# Reading a Designed Interface on the High-Potential Iron-Sulfur Protein

The target is the high-potential iron-sulfur protein from Gammaproteobacteria.

Target sequence: MSSQHDHPRGAKSRRQFLKLASGIALIPLVNISSVSAEDKKLIPLMESDPQAQALKYVATQEKAQSMPGYKAGSKCDNCLHFVAGTNGCNIFPGRSVDPDGWCAVWAPKPS

Starting binder sequence: SSEAEREFAEVMDWIVEEAKKTGQKAVVIEAIRRILKAYERNPAGYPGFIRVARRALRKLESS

Computed backbone of the complex, before any changes:
């Protein structure tokens, strides 16, 4: 559930910041659910990073459309490997990618 | 289609040869293993791609 907007989600980081001061919640009593949250943001993948270069990642469709192997309309946000919500990519663990980016191992999602 | 498989094979050969020239074989090997893991969750959707990716992995691991 959960809206995707705070976030964009990437996202599920809807949980957050109540840092508070003060020990209210320490009510030992229960732990509250409220606060887990910190946004767990992935580190943005840069085109200059070695792994990005090795797989020919580019962050924009303008750059992608001149790359060998580019298929019209292919981009990270419609790729098999993309993780909605965080803008992650399973090929680059811990990193977010531009939804309009592309890399040479793009694959379509199963329909 | 076999045309999409051939195109993927050409791109994979390019990535493999560049990784050898630039000393990035380990990075590409890990990426190919992640690609294969994803394809193998739905192998009927990616059969030629699996074959091509396995061949690329073997080229890197044997070189």
């Amino acid at each position: 559930m959960s809206s995707q907007h705070d976030h964009p989600r990437g996202a599920k980081s809807r949980r957050q910041f109540l840092k508070l001061a003060s020990g209210i919640a320490l009510i030992p009593l229960v732990n509250i659910s409220s606060v887990s949250a910190e946004d767990k943001k992935l580190i943005p993948l840069m085109e200059s990073d070695p792994q990005a270069q090795a797989l020919k990642y580019v962050a924009t469709q303008e750059k992608a459309q001149s790359m060998p192997g580019y298929k019209a309309g292919s981009k990270c946000d419609n790729c098999l490997h993309f993780v909605a919500g965080t803008n992650g990519c399973n090929i680059f663990p811990g990193r977010s990618v531009d939804p309009d980016g592309w890399c040479a191992v793009w694959a379509p999602k199963p329909s | 289609s076999s045309e999409a498989e051939r195109e993927f094979a050409e791109v994979m050969d390019w990535i493999v040869e560049e990784a050898k020239k630039t000393g990035q074989k380990a990075v590409v090997i890990e990426a190919i293993r992640r690609i294969l893991k994803a394809y193998e969750r739905n192998p009927a959707g990616y059969p030629g791609f699996i074959r091509v990716a396995r061949r690329a992995l073997r080229k890197l691991e044997s070189s």

Nobody has measured binding here; the structures and the effects of the mutations alike were computed with a structure prediction model.

## Helices 1 and 2 against L55, K71 and A104

The first step combined three mutations in the binder: I to T at position 15, Q to F at position 24 and V to E at position 27. Together they were predicted to be strongly deleterious, and the model no longer placed the binder with confidence. In the parent sequence, I15 on helix 1 sat against the target's L55 and A104. On helix 2, the side chain of Q24 hydrogen-bonded to the backbone of the target's P50, and V27 lay against Q51. A likely contributor is the loss of matched polarity, since phenylalanine's side chain cannot make the hydrogen bond that glutamine's made. The three changes came together, though, so none can be blamed alone. The parent sequence stayed as it was.

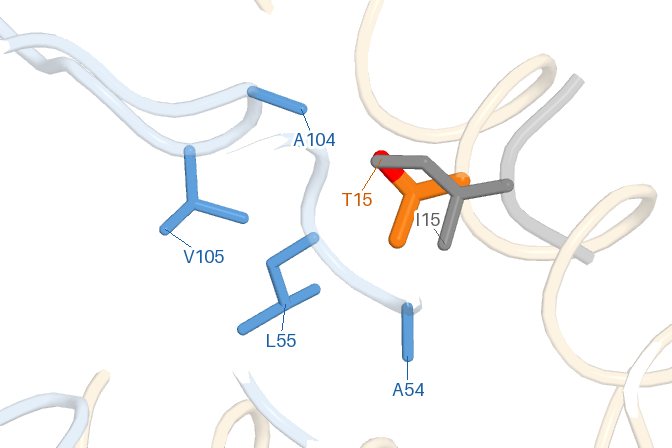
I to T at position 15 of the binder, with the old side chain in gray, the new one in orange and the target's A54, L55, A104 and V105 in blue. These views use one predicted model apiece and draw its polar contacts as dashes; the text follows the consensus of the predictions, so the two can differ.

The second step made one mutation, V to I at position 28 on helix 2. It came out behind in the prediction, by a plain margin. Valine had only grazed the target's A54, whereas the longer isoleucine made fuller contact with both A54 and L55. More hydrophobic contact would usually be welcome, so the contacts do not explain this result. It is a useful early warning that a longer contact list is not the same as a better predicted interface. V28 was kept.

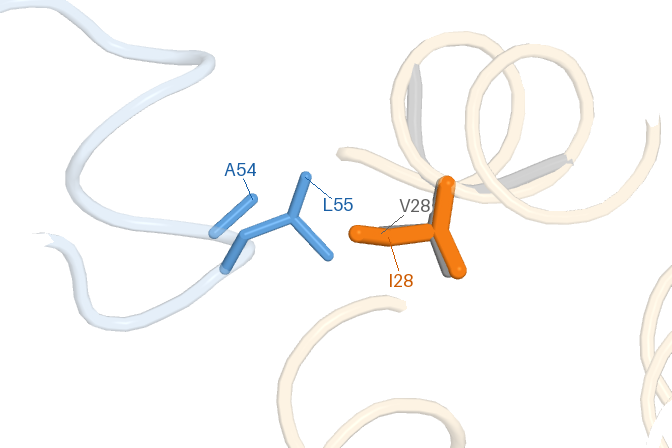
V to I at position 28 of the binder, beside the target's A54 and L55.

The third step again combined three mutations: E to Q at position 7, V to Y at position 11 and I to Y at position 35. The set was predicted to be strongly deleterious, and again no trustworthy placement emerged. Before the change, E7 on helix 1 formed a salt bridge with the target's K71, V11 touched A104, and I35 on helix 2 rested against H81 and V105. Glutamine is uncharged, so it cannot replace the salt bridge, and that may be part of the loss. The two tyrosines, much larger than the side chains they replaced, are equally open to suspicion. The parent sequence was unchanged.

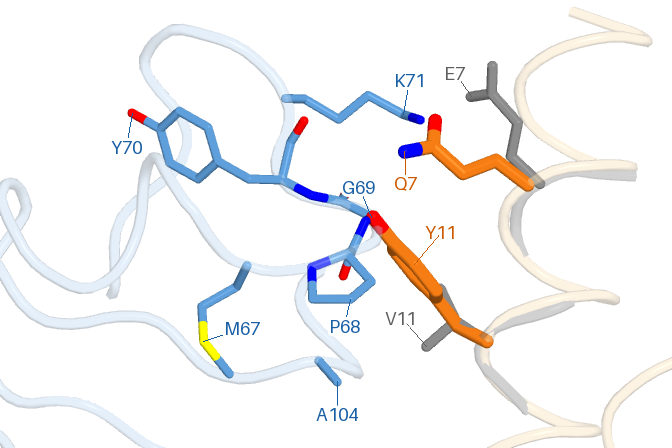
V to Y at position 11 and E to Q at position 7 of the binder, laid onto the earlier design's pose near the target's M67, P68, G69, Y70, K71 and A104.

## The middle of the helices, facing L80 and V105

Next came a single mutation on helix 1, M to L at position 12. It was predicted to be neutral. Both side chains made only slight contact with the target's V105, and the binder's neighboring I15 lost its contact with L55. Methionine and leucine are both hydrophobic and similar in size, which probably accounts for the small effect. The parent sequence kept M12.

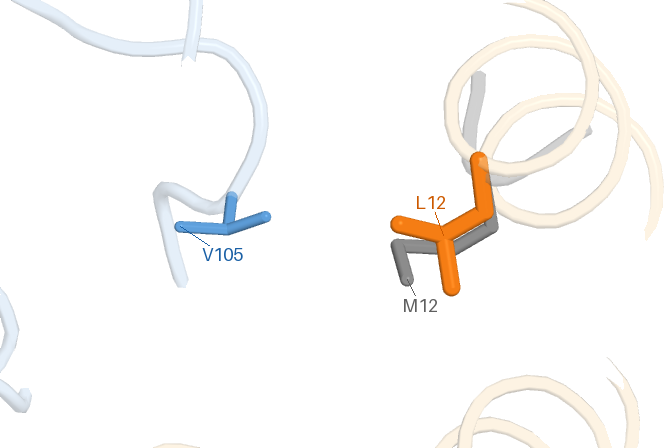
M to L at position 12 of the binder, near the target's V105.

A single mutation on helix 2 followed: A to L at position 38. This one was predicted to be strongly deleterious. The original alanine lay against the target's L80; leucine kept that contact and added H81 and N90, while the binder's Y39 gained contact with A107. On paper the interface had grown. One inference is that the extra bulk was poorly tolerated where the small alanine had fitted, although the contacts themselves show no clash. A38 remained in the parent sequence.

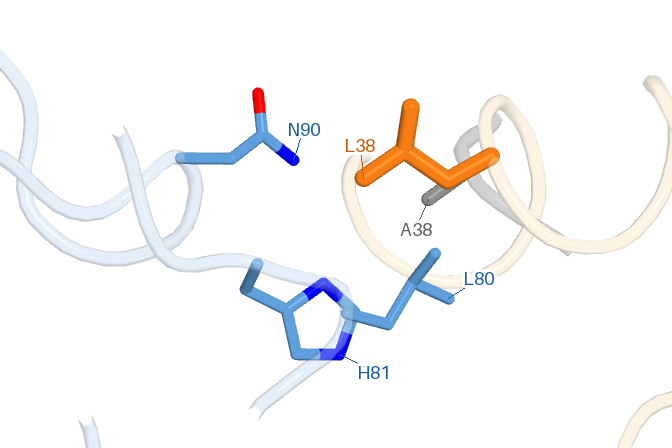
A to L at position 38 of the binder, near the target's L80, H81 and N90.

The next step changed I to L at position 35, also on helix 2, and the modelled interaction held about level. Isoleucine had touched the target's H81 and V105; leucine touched both and reached I91 as well. The two side chains have the same number of carbons and the same hydrophobic character, so a neutral result is unsurprising. The additional contact brought no visible gain, and I35 was retained.

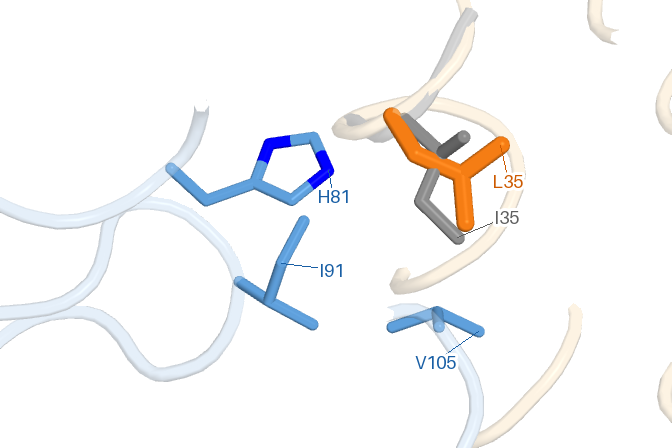
I to L at position 35 of the binder, near the target's H81, I91 and V105.

Three mutations then arrived together: M to K at position 12, E to P at position 18 and A to R at position 31. The combination fell far behind in the prediction, and the binder settled in a different pose. K12 had no lasting contact with the target. P18, on helix 1, now touched N90 and I91, where E18 had only brushed K56. On helix 2, A31 had rested against L55; the side chain of R31 instead hydrogen-bonded to the backbone of W106 and lay against W106 and A107. Proline commonly disrupts helices, so P18 is a plausible source of trouble, but the step does not separate it from the other two. The parent sequence was not altered.

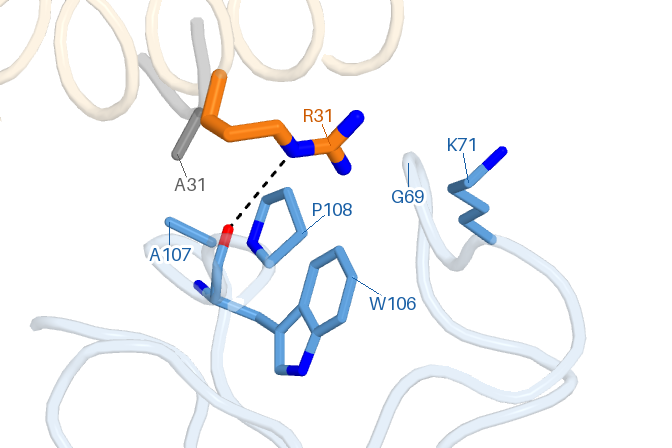
A to R at position 31 of the binder, with the old binder laid onto the new pose, near the target's G69, K71, W106, A107 and P108.

## Helix 3, the loop before it, and their neighbors

On helix 3, the next step changed F to Y at position 49. It was predicted to be beneficial, by a plain margin. F49 had no lasting contact with the target, whereas Y49 rested against A107 and P108. Tyrosine keeps the aromatic ring but adds a polar hydroxyl group, and that added polarity may suit this position better than a purely hydrophobic side chain. Y49 was carried forward, so the sequence containing it became the new parent.

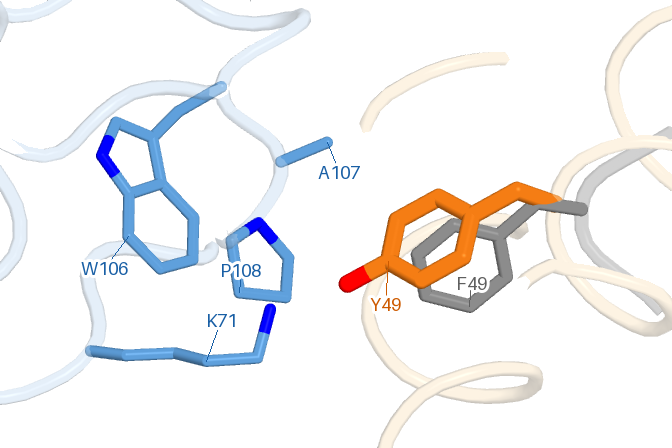
F to Y at position 49 of the binder, near the target's K71, W106, A107 and P108.

Against this new parent, the following step combined A to S at position 4, Q to E at position 24 and A to P at position 31. The prediction was strongly deleterious. S4, on helix 1, gained a hydrogen bond to the target's K71, and the binder's R34 gained one to the backbone of I91. Q24 had been in contact with A54, but E24 kept no lasting contact. P31 still touched L55, just as A31 had. Proline's poor fit within helices offers one possible reason, since position 31 lies in helix 2, yet the combined test cannot assign the loss to it. None of the three mutations was kept.

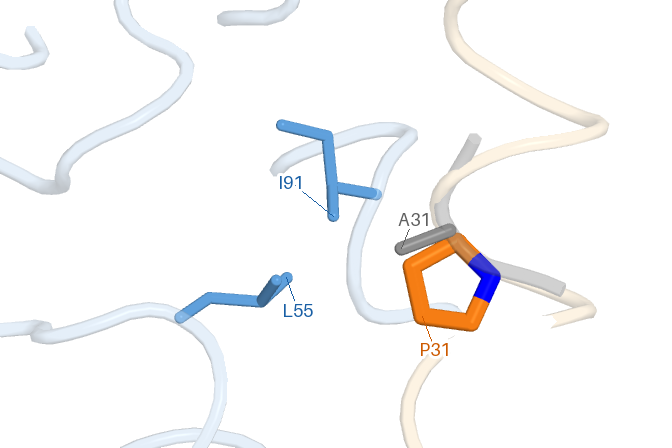
A to P at position 31 of the binder, near the target's L55 and I91.

In the loop between helices 2 and 3, N was changed to H at position 42. The effect was predicted to be neutral. Asparagine had only skimmed the target's P110, and histidine made fuller contact with it. The larger ring probably accounts for the added contact, but this did not translate into a stronger modelled interaction. N42 stayed in the parent sequence.

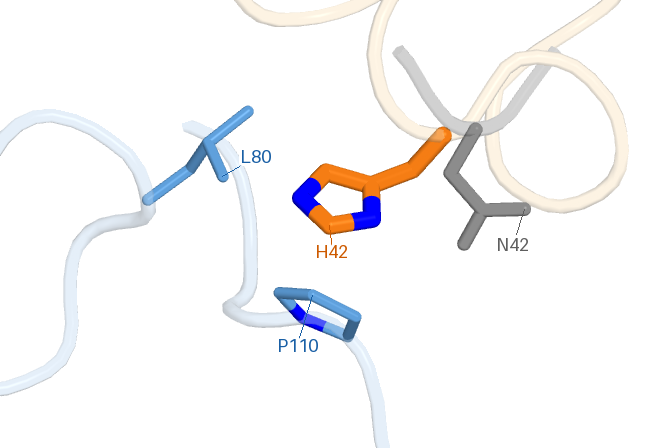
N to H at position 42 of the binder, near the target's L80 and P110.

## From K56 across V105 to P110

The next step touched three regions at once: W to D at position 14 on helix 1, I to A at position 35 on helix 2, and G to R at position 45 in the loop. As a set, the mutations were predicted to be beneficial, again by a plain margin. W14 had lain against the target's K56 and P68; D14 formed a salt bridge with K56 instead. The smaller A35 kept contact with V105 but gave up H81 and I91. R45 reached P110, which G45 had not.

The neighbors shifted too. The binder's V11 gained contact with K56 and P68, and M12 with V105, while Q24 lost A54. Aspartate's negative charge is a natural partner for K56's positive one, but how much that pairing mattered cannot be read from a combined change. All three mutations were carried forward together, joining Y49 in the new parent sequence.

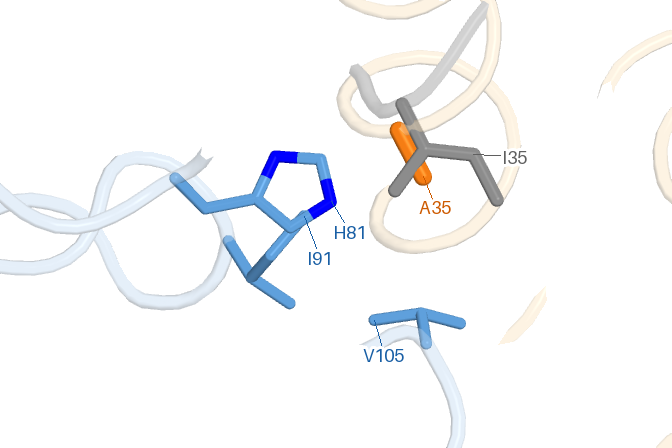
I to A at position 35 of the binder, near the target's H81, I91 and V105.

Position 35 was then changed again, this time from A to E. The result was predicted to be neutral. Both side chains touched the target's V105. Elsewhere, V11 lost K56, and Y39 lost both its contact with A107 and its hydrogen bond to the backbone of V105. Glutamate's longer, charged side chain did not noticeably weaken the modelled interaction, which suggests that this position is not tightly enclosed. The parent sequence kept A35.

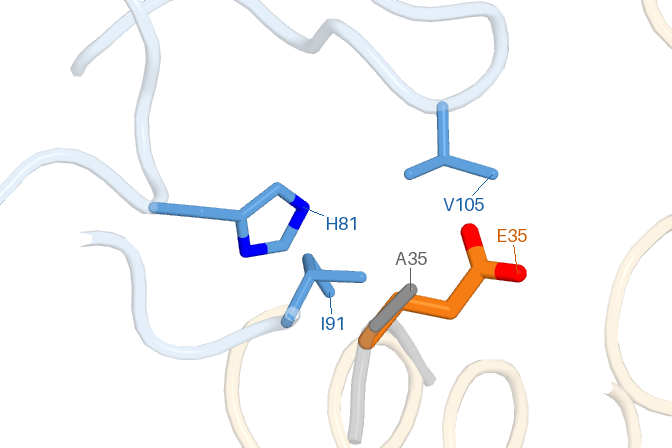
A to E at position 35 of the binder, near the target's H81, I91 and V105.

On the same helix, the following step changed A to V at position 31, and it too made no real difference in the prediction. A31 touched only the target's L55, while V31 touched Q51, L55 and I91. The binder's R34 also gained a hydrogen bond to Q51, and M12 lost its contact with V105. Valine is a modest increase in hydrophobic size, which the site appears to accommodate without rewarding it. A31 remained.

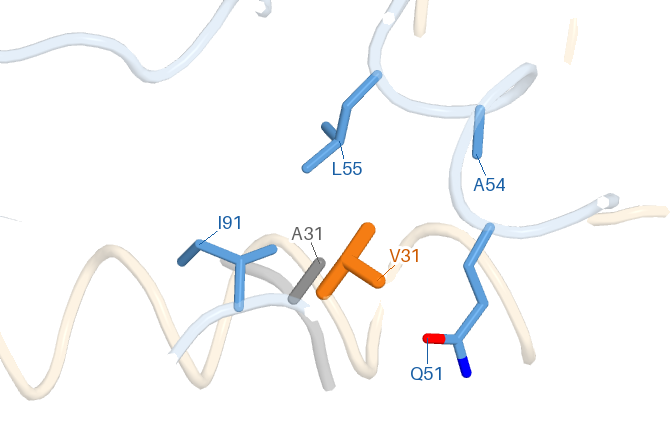
A to V at position 31 of the binder, near the target's Q51, A54, L55 and I91.

Back on helix 1, D was changed to N at position 14. The prediction was neutral. The salt bridge between D14 and the target's K56 became a hydrogen bond from N14 to the same lysine. The binder's E18 formed its own salt bridge with K56, while V11 lost contact with it. E18 may have made up for the charge removed at position 14. The parent sequence kept D14.

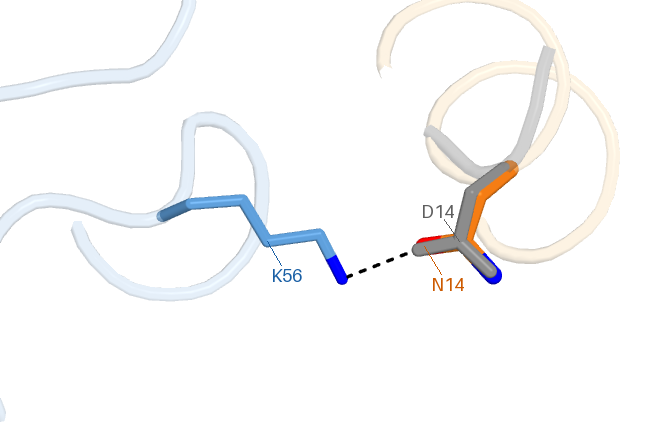
D to N at position 14 of the binder, near the target's K56.

## The helix faces, the loop and helix 3 revisited

Three mutations came next: V to I at position 11, A to N at position 38 and Y to I at position 39. The combination was predicted to be deleterious, to a plain degree. I11 kept the target's K56 but exchanged P68 for A104. N38 still touched L80 and gained both contact with H81 and a hydrogen bond to it. Y39 had been in contact with L80, H81 and A107 and hydrogen-bonded to the backbone of V105; I39 merely grazed L80 and H81. M12 and A35 also lost V105. Isoleucine's side chain cannot form a hydrogen bond, so losing Y39 is a reasonable suspect, though not an isolated one. The parent sequence was left alone.

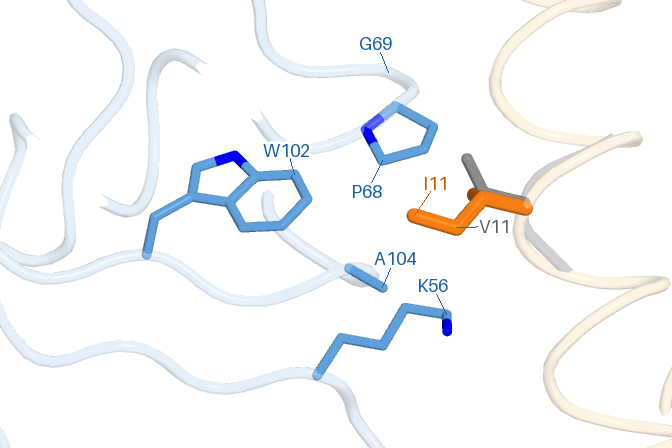
V to I at position 11 of the binder, near the target's K56, P68, G69, W102 and A104.

A single mutation followed on helix 1, I to W at position 15. It was predicted to be deleterious, again plainly. I15 had touched the target's K56; W15 touched L55, K56, A104 and V105 and hydrogen-bonded to the backbone of A54. E18 gained a salt bridge with K56, and both Q24 and V27 gained contact with A54. Against that, D14 lost its salt bridge with K56, V11 lost K56 and M12 lost V105. Tryptophan's much larger size may have forced this rearrangement, at a cost that its own new contacts did not repay. I15 was retained.

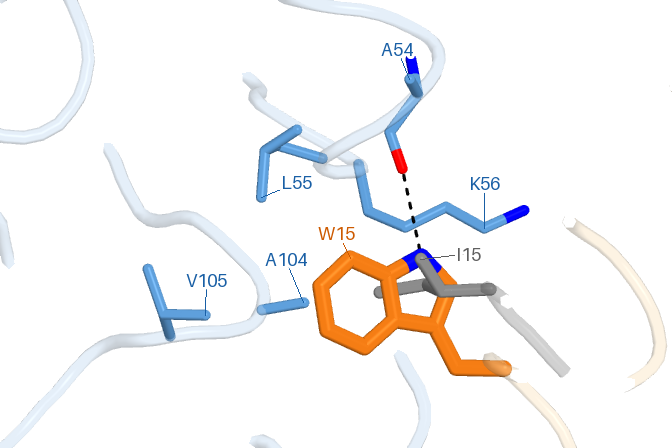
I to W at position 15 of the binder, near the target's A54, L55, K56, A104 and V105.

The next step joined F to Y at position 8, D to A at position 14 and R to Q at position 45. Together they were predicted to be neutral. Position 8, on helix 1, only skimmed the target's A104 and V105 with either side chain. A14 had no lasting contact, so the salt bridge with K56 was gone. Q45 kept P110 and added a hydrogen bond to the backbone of S111, and Y46 also gained P110. Meanwhile V11 lost K56, A35 lost V105 and Y39 lost H81. Alanine has no charge to offer K56, so the level result suggests that the salt bridge is not essential, unless another change compensated. The parent sequence held.

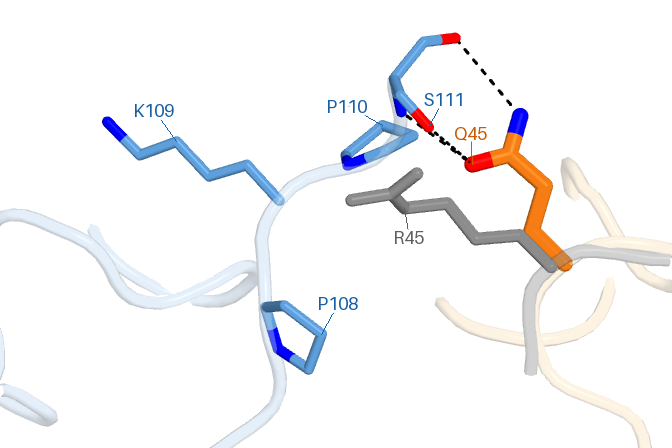
R to Q at position 45 of the binder, near the target's P108, K109, P110 and S111.

Position 49 on helix 3 was then changed from Y to Q. This was predicted to be neutral. Y49 had rested against the target's A107 and P108, while Q49 only brushed A107. E7 gained a salt bridge with K71, but M12 lost V105 and Y39 lost H81. Glutamine, like tyrosine, carries a polar group, which may be why the position tolerated the exchange even with less contact. Y49 stayed in the parent sequence.

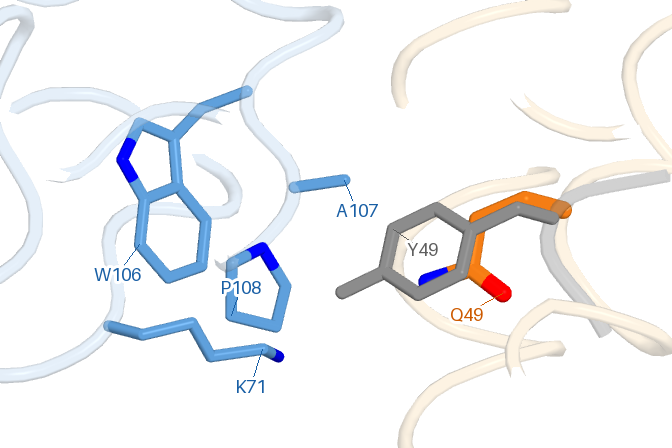
Y to Q at position 49 of the binder, near the target's K71, W106, A107 and P108.

Another combined step paired that same Y to Q at position 49 with A to S at position 31 and R to E at position 45. Once more the prediction was neutral. S31 kept the target's L55. E45 touched P110 and S111 and hydrogen-bonded to the backbone of S111, while Q49 again only grazed A107. N42 and Y46 gained P110, but Y46 lost P108, M12 lost V105 and Y39 lost H81. Since arginine and glutamate carry opposite charges, the level outcome suggests that charge at position 45 matters little, with the caution that three changes were made at once. The parent sequence was not replaced.

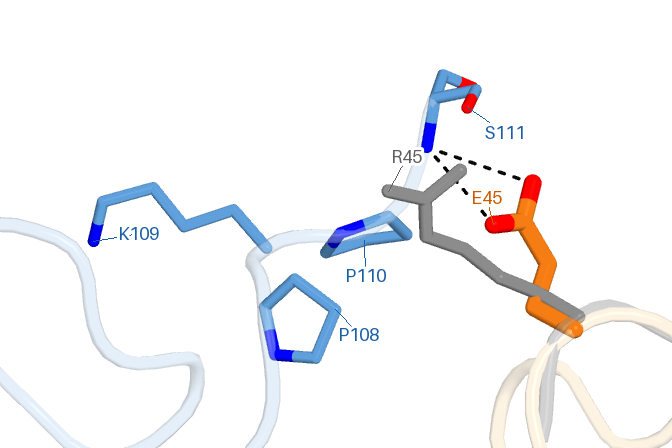
R to E at position 45 of the binder, near the target's P108, K109, P110 and S111.

The best design overall was therefore the parent sequence carrying W to D at position 14, I to A at position 35, G to R at position 45 and F to Y at position 49. It is predicted to be far ahead of the starting binder, with a confidently modelled interface.

Final binder sequence: SSEAEREFAEVMDDIVEEAKKTGQKAVVIEAIRRALKAYERNPARYPGYIRVARRALRKLESS

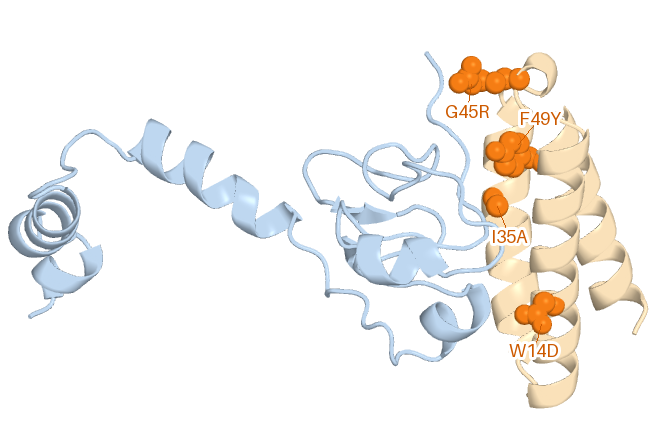
The whole final complex, with the target in pale blue, the binder in pale orange and the side chains that differ from the start as orange spheres.

## What this target wants from a binder

The predictions favor two helices with compact, mostly hydrophobic side chains facing the target, supported by polar contacts at the edges. On helix 1, position 15 is best left as isoleucine: tryptophan alone came out behind, and threonine appeared in a failed combination. Position 12 accepts methionine or leucine. V11 is worth keeping, although its replacements were tested only alongside other changes.

On helix 2, position 38 should stay small near the target's L80. Leucine there was strongly deleterious by itself, and asparagine belonged to a losing set. Valine is favored over isoleucine at position 28. Position 31, beside L55, tolerates alanine or valine and probably serine; arginine and proline occurred only in sets that fared badly. Y39 deserves protection for its many contacts and its hydrogen bond to the backbone of V105, though its loss was never tested alone. The same caution covers Q24, V27 and E7, which meet P50, Q51 and K71.

Other positions are more forgiving. Position 35 accepts isoleucine, leucine, alanine or glutamate in the contexts tested, while tyrosine appeared only in a failed set. At position 14, aspartate can pair with K56, but asparagine did equally well, and alanine was neutral within a combination. Position 45 can reach P110 with arginine, glutamine or glutamate. At position 49, tyrosine improved on phenylalanine, and glutamine then matched tyrosine, so a side chain with some polarity seems suitable.

What to avoid is added bulk at positions 15, 28 and 38, and, more tentatively, proline within the helices. Above all, contacts should not simply be counted: several mutations that touched more of the target were predicted to be no better, or worse.